The surface this binder covered was rich in lysine and arginine, with hydrophobic side chains exposed along neighbouring helices and an adjoining strand. It belonged to a RelE/ParE family toxin from a type II toxin-antitoxin system of Methanosarcina.

Here is the target sequence: MTYRVAVHSSVRKNLKKLYKLDRPAYDYVKARLRLLAYKPEMGYPLEAEFGGKWRIHIGPFVLIYTFDKVNSTLTLLVFEHYTRAYDMDTAYA

And here is the 90-residue minibinder we started from: SEAEARASYERSLAEFRRAYRRALRRARTPEQRRRVYEVERRAARYTDFQEKQRMNREWVSEMEDILGIDLFADEDDGPFRRDFFDDMNQ

This is the structural model for those sequences.
Amino acid sequence: MTYRVAVHSSVRKNLKKLYKLDRPAYDYVKARLRLLAYKPEMGYPLEAEFGGKWRIHIGPFVLIYTFDKVNSTLTLLVFEHYTRAYDMDTAYA
Amino acid sequence: SEAEARASYERSLAEFRRAYRRALRRARTPEQRRRVYEVERRAARYTDFQEKQRMNREWVSEMEDILGIDLFADEDDGPFRRDFFDDMNQ
Repeated sequence: MTYRVAVHSSVRKNLKKLYKLDRPAYDYVKARLRLLAYKPEMGYPLEAEFGGKWRIHIGPFVLIYTFDKVNSTLTLLVFEHYTRAYDMDTAYA
Repeated sequence: SEAEARASYERSLAEFRRAYRRALRRARTPEQRRRVYEVERRAARYTDFQEKQRMNREWVSEMEDILGIDLFADEDDGPFRRDFFDDMNQ
């Protein structure tokens, strides 16, 4: 069973930018997101105050996401390079 | 390979130059224009194609932060949408 992928507008913007500016990195990220849509539990669940959200590293990028088995939807919330994501790691750790 | 890295960088350079020209058109103050110029000048500090390509990507993000805009908002999303959403959600 594969989840339908939905993205927050900031993630869409960052994916489009990667698509245009670094196609090899984009292709790698897309392949990893396809695997995640198949098995969203492969990431790390975040602690209680961020319950329901998950984190996974994809190469140098950090992805924050959630998924809903009832609606079979994987929702990408944050996608940033680790050098820009350190505040997010603190906020979501 | 280095040849693949160079080709990838050269493709990204065309997109970076378009983003840079848009940033200059959208800069409203002399200070915003000076900051956008400074971003471009830093490109000369790297000789490795993979690093130059990564830095170009990050420099677009910096220009967007300086100006508070999306520099690709006016571009046709069709190729990206087809490659990502249509393909991912089939």

All the structures and binding effects I describe were computed predictions, and none was measured. Each mutant was compared with the baseline, the best design up to that point. The replaced residues were always the binder's, and the partners they touched were the target's.

We began in the binder's fourth helix with Phe85Trp, where the phenylalanine rested against the target's Val7 and Arg12. Against the target, this mutant was predicted to perform on par with the baseline, which stayed in place. Tryptophan kept Val7 and traded Arg12 for Val5, so the larger ring apparently fitted without adding much.

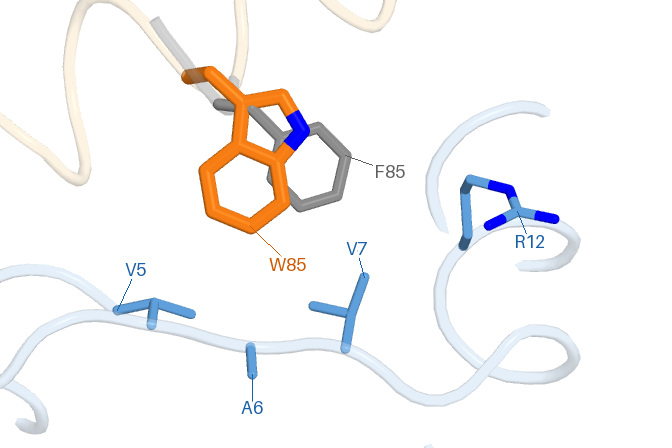
Phe85Trp, with the old side chain in gray, the new one in orange, and target Val5, Ala6, Val7 and Arg12 in blue. Dashes in these pictures mark polar contacts in a single prediction; the text follows the consensus of the predictions, so the two can differ.

Glu15Arg, in the first helix, replaced a glutamate that formed a salt bridge with the target's Lys20. For this mutant, the predicted affinity declined. Arginine still lay against Lys20, but an attraction had become a pairing of positive charges, which probably explained the loss.

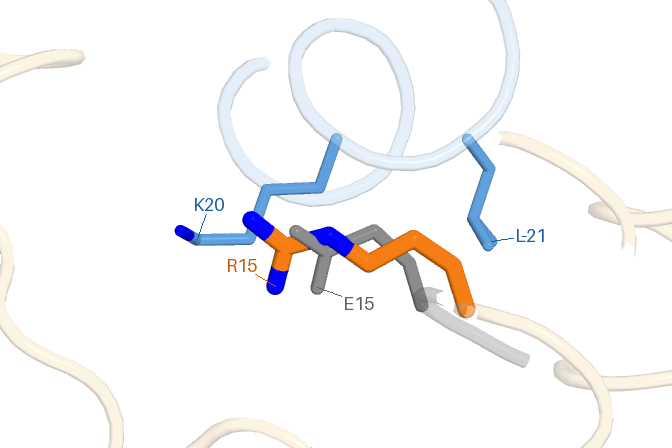
Glu15Arg beside target Lys20 and Leu21.

Ile69Gly and Glu75Tyr came together in the loop before the fourth helix. Ile69 only grazed the target's Lys13, while Glu75 made a salt bridge with Lys20. The computed outcome for engagement of the target was a large loss. No reliable bound arrangement emerged. A looser loop or the missing charge could have been responsible, and the pair could not be separated.

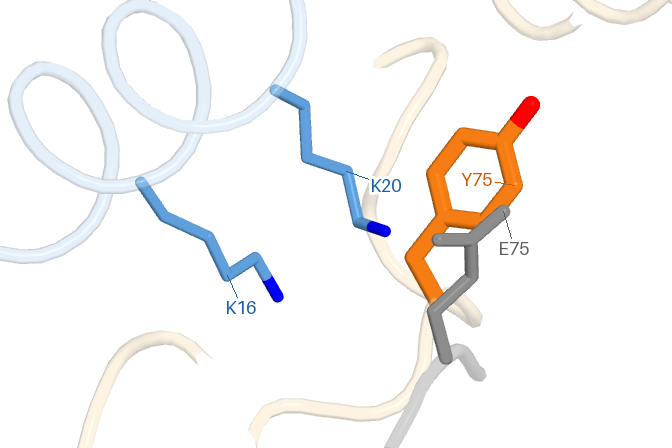
Glu75Tyr near target Lys16 and Lys20.

Phe85Ala cut away the ring that lay on the target's Val7 and Arg12. This mutant was predicted to perform worse than the baseline. Alanine made no lasting contact, suggesting that a methyl group was too short to reach this patch.

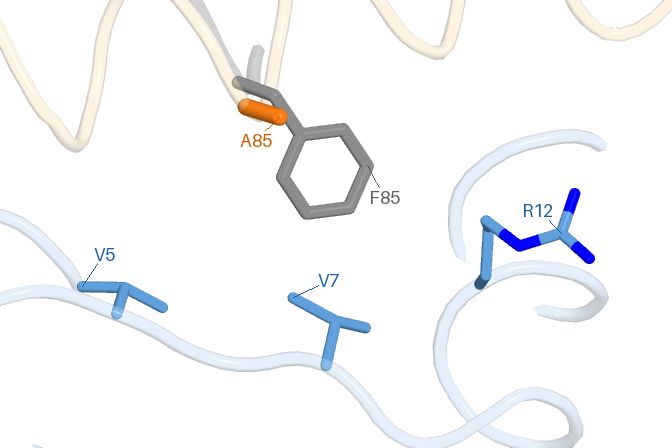
Phe85Ala with target Val5, Val7 and Arg12.

Asp70His changed a loop aspartate that leaned on the target's Lys13. The modelled affinity fell sharply, and the binder could not be placed with confidence. Aspartate may have suited the nearby positive charge or supported the loop's shape, but there were no dependable new contacts to tell us.

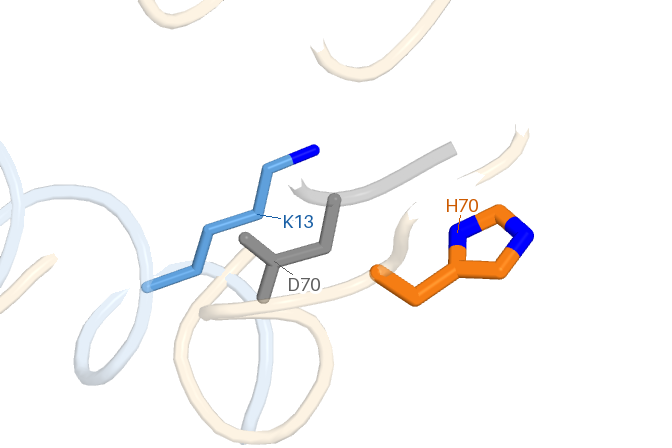
Asp70His near target Lys13, with the mutant laid onto the earlier design's pose.

The next mutant combined Glu58Leu, in the third helix, with Glu75Asp. Glu58 scarcely reached the target's His81 and Thr83, and Glu75 paired with Lys20. The predicted outcome for engagement was an improvement, and both replacements entered the baseline. Leu58 settled against the target's His81 and Arg84, while Asp75 kept the salt bridge and added a hydrogen bond from its backbone to Lys16. Better packing, a better-seated loop, or both could have helped.

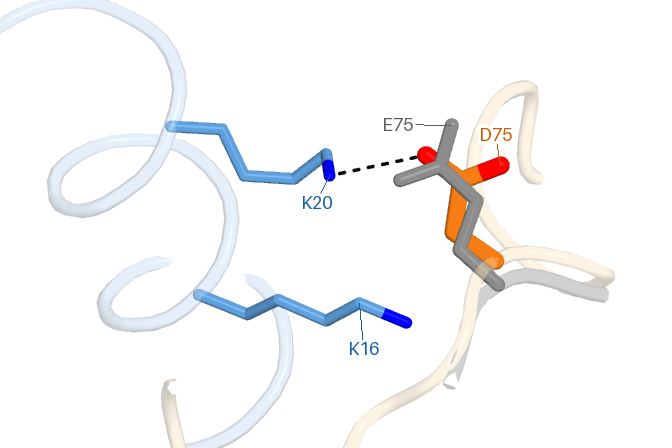
Glu75Asp near target Lys16 and Lys20.

Phe16Tyr added a hydroxyl to a first-helix ring that just brushed the target's Leu21. This mutant was predicted to outperform the baseline and was carried forward. Tyrosine itself hardly touched the target either, so its own contacts did not explain the gain. Elsewhere, binder Gln53 reached target Pro24, binder Asn56 hydrogen-bonded to the Leu21 backbone, and binder Asp83 paired with Arg23, although binder Ser61 lost its bond to Lys17. Perhaps the helices had settled a little differently.

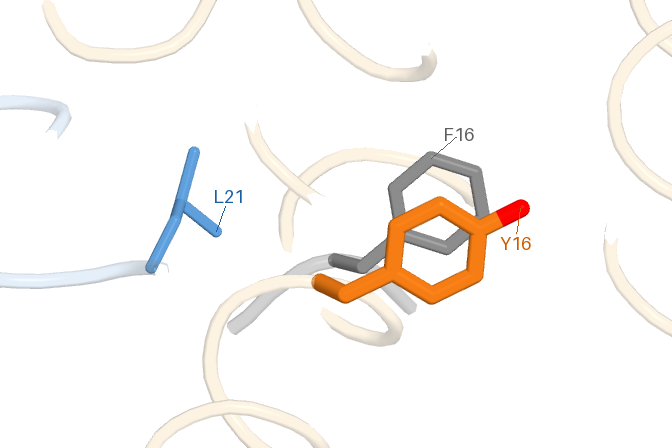
Phe16Tyr beside target Leu21.

Arg81Asp and Phe84Gln were made together in the fourth helix. Arg81 was only marginally in contact with the target's Arg12, whereas Phe84 sat among Val5, Leu15, Tyr26, Lys30 and Leu33. The computed affinity declined. Neither new residue held a stable contact. Putting a polar amide in a largely hydrophobic pocket seemed the likelier cause, though neither replacement was tested alone.

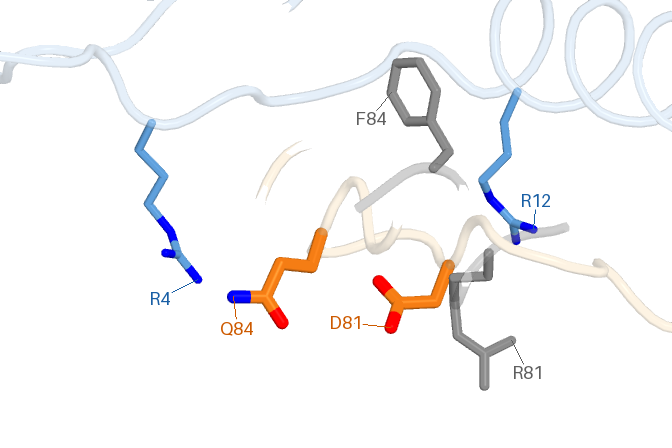
Phe84Gln and Arg81Asp with target Arg4 and Arg12, with the old binder laid onto the new pose.

Val60Glu, in the third helix, replaced a valine nestled against the target's Leu21. The predicted result for engagement was a large loss. There was no trustworthy pose to inspect, but a carboxylate would plausibly have been costly to strip of water and press against a leucine.

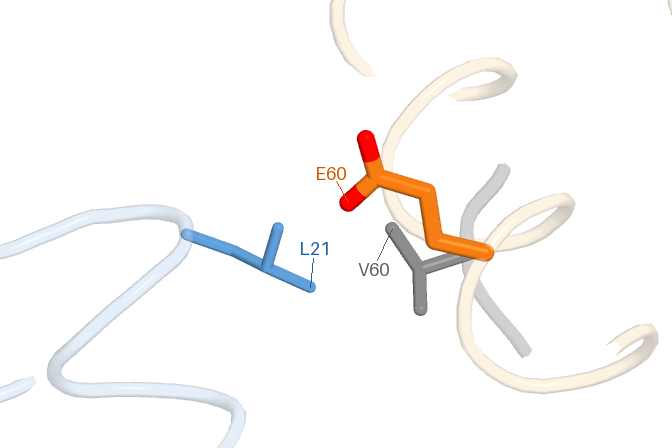
Val60Glu beside target Leu21.

Phe85Leu changed a ring that, in this baseline, touched the target's Val7. The mutant was predicted to perform about as well as the baseline and was not kept. Leucine preserved that contact, which suggested that hydrophobic reach mattered more here than aromatic character.

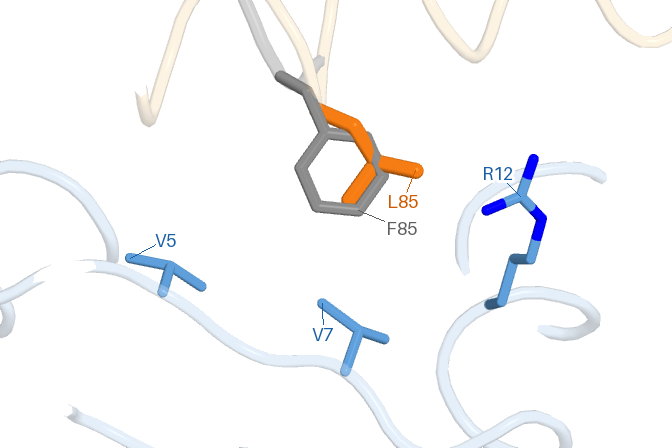
Phe85Leu with target Val5, Val7 and Arg12.

Near the binder's tail, Asn89Ile replaced a residue that lay along the target's Arg4 and hydrogen-bonded to the backbone of Val5. The modelled affinity held steady. Isoleucine gave up those interactions and rested on Val5 instead, apparently an even trade.

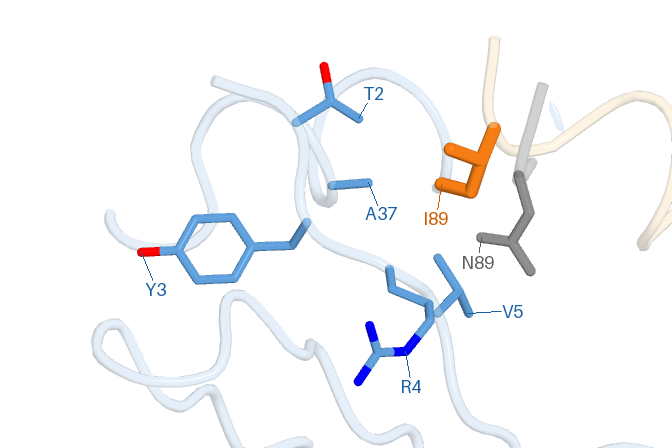
Asn89Ile near target Tyr3, Arg4, Val5 and Ala37.

Next door, Met88Ser shortened a side chain that spanned the target's Val5, Lys30, Leu33 and Arg34. The computed outcome for engagement was essentially no change. Yet serine made no persistent contact, and binder Asn89 also lost its hold on Arg4 and Val5. The contacts did not account for this tolerance; a residue that touched a broad patch had proved dispensable in the model.

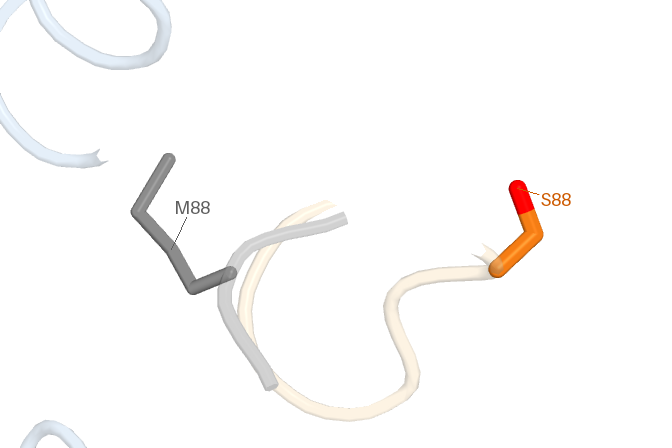
Met88Ser, with the old binder laid onto the new pose and no target residue close enough to be drawn.

Glu64Tyr replaced a third-helix glutamate that formed a salt bridge with the target's Lys17. This mutant was predicted to perform far worse than the baseline. Its placement on the target was uncertain. A bulky neutral ring could not supply the salt bridge, and may also have crowded this lysine-rich stretch.

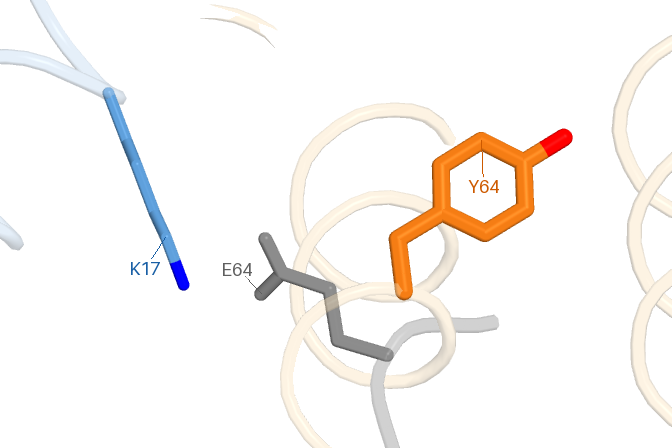
Glu64Tyr beside target Lys17.

On the same helix, Arg57Tyr replaced an arginine that touched the target's Leu18 and Leu21 and paired with Glu80, while lying near the positive Arg84. The predicted affinity improved, and this mutant became the baseline. Tyrosine hydrogen-bonded to the target's Asn14 and Glu80 and fitted against Asn14, Lys17, Leu18 and Phe61. Nearby, binder Ser61 regained its bond to Lys17, and binder Glu64 and Asp70 re-engaged Lys13. The ring and hydroxyl probably suited this partly oily, partly polar site while relieving charge repulsion.

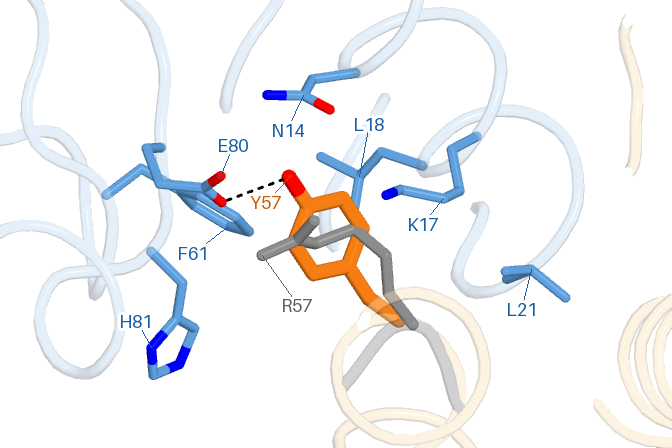
Arg57Tyr among target Asn14, Lys17, Leu18, Phe61 and Glu80.

Phe80Trp enlarged a fourth-helix ring surrounded by the target's Leu15, Lys16, Tyr19 and Tyr26. The modelled outcome for engagement was no appreciable change. Tryptophan retained those neighbours and reached Arg12, while binder Phe85 lost its own contact with Arg12. The extra bulk seemed mainly to redistribute the packing.

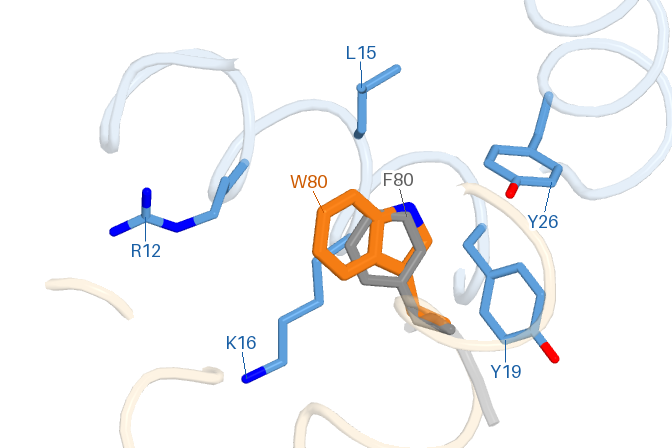
Phe80Trp among target Arg12, Leu15, Lys16, Tyr19 and Tyr26.

Met88Trp returned us to the methionine lying across the target's Val5, Lys30, Leu33 and Arg34. Against the target, this mutant was predicted to perform on par with the baseline. Tryptophan exchanged Lys30 for Ala37 and kept the rest. Together with the serine result, that suggested a position fairly indifferent to size.

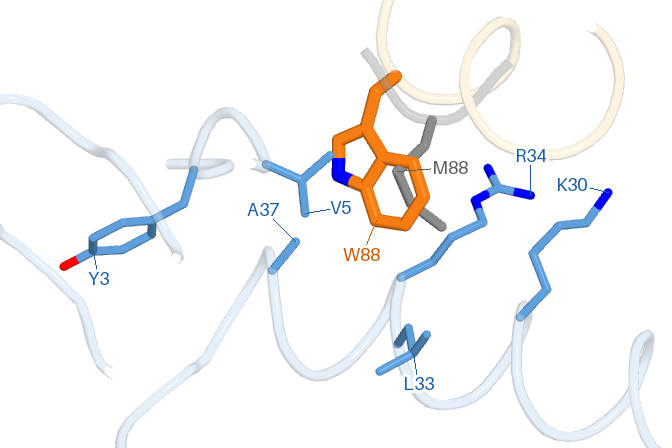
Met88Trp with target Val5, Lys30, Leu33, Arg34 and Ala37.

Leu58Asp came paired with Phe72Tyr. Leu58 rested on the target's His81 and Arg84, while Phe72, in the loop, covered Lys17, Lys20 and Leu21 and bonded through its backbone to Lys16. The computed affinity declined. Asp58 no longer touched Arg84, Tyr72 no longer touched Leu21, and binder Tyr57 lost its hydrogen bond to Glu80. Added polarity may have disturbed the packing at either site, so neither replacement could be blamed alone.

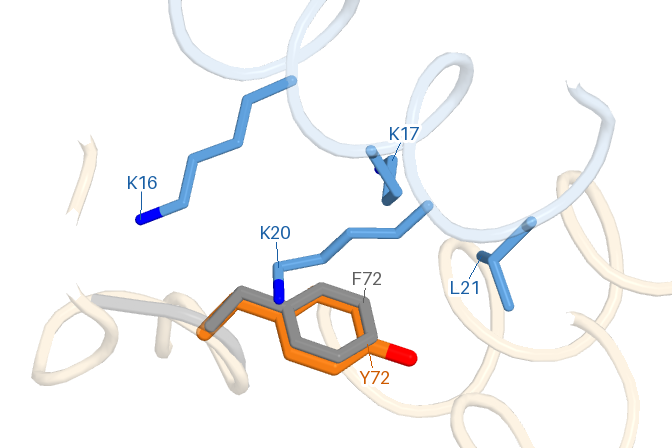
Phe72Tyr near target Lys16, Lys17, Lys20 and Leu21.

Phe85Leu then recurred on the newer baseline, where the phenylalanine touched both Val7 and Arg12 of the target. The predicted outcome for engagement was again about neutral. Leucine kept Val7 and let go of Arg12, consistent with the hydrophobic contact being the useful one.

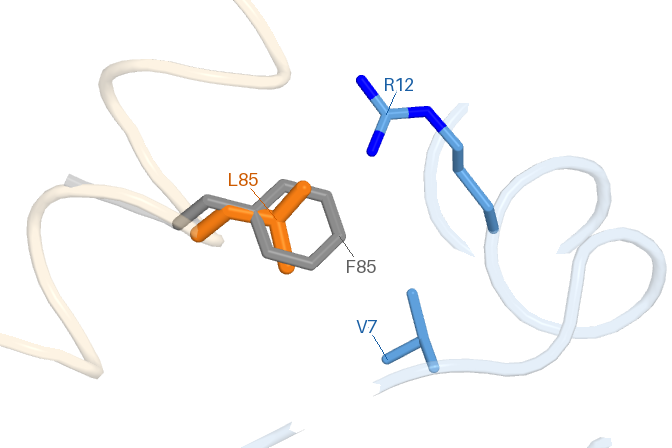
Phe85Leu beside target Val7 and Arg12.

The best design overall therefore carried Phe16Tyr, Arg57Tyr, Glu58Leu and Glu75Asp. It was predicted to bind far better than the starting design, with a confidently modelled interface.

Its sequence was: SEAEARASYERSLAEYRRAYRRALRRARTPEQRRRVYEVERRAARYTDFQEKQRMNYLWVSEMEDILGIDLFADDDDGPFRRDFFDDMNQ

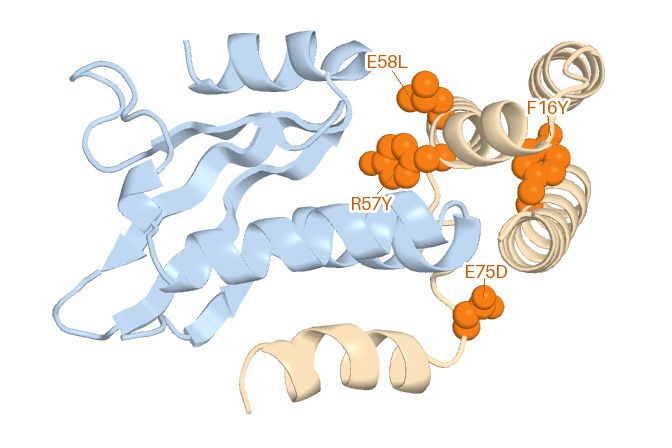
The whole final complex, with the target in pale blue, the binder in pale orange, and the side chains that differ from the start as orange spheres.

So what did this target want from a binder? The predictions favored acidic side chains facing its lysines: binder Glu15 and Asp75 at Lys20, Glu64 at Lys13 and Lys17, and Asp70 beside Lys13. Among those charges they favored hydrophobic packing, with binder Val60 on target Leu21, a large aromatic at position 80, and a nonpolar side chain such as leucine or phenylalanine at 85. Binder Leu58, Phe72 and Phe84 probably belonged in that group too, although they were only ever changed alongside another residue.

Tyrosine was favored at binder position 57, where it combined packing with hydrogen bonds, and at 16, where the benefit seemed indirect. Positions 88 and 89 tolerated the replacements tried. What the predictions advised against was reversing or removing the negative charges that faced the target's lysines, shrinking position 85 to alanine, and putting charged or polar groups into the central hydrophobic contacts, most clearly at position 60.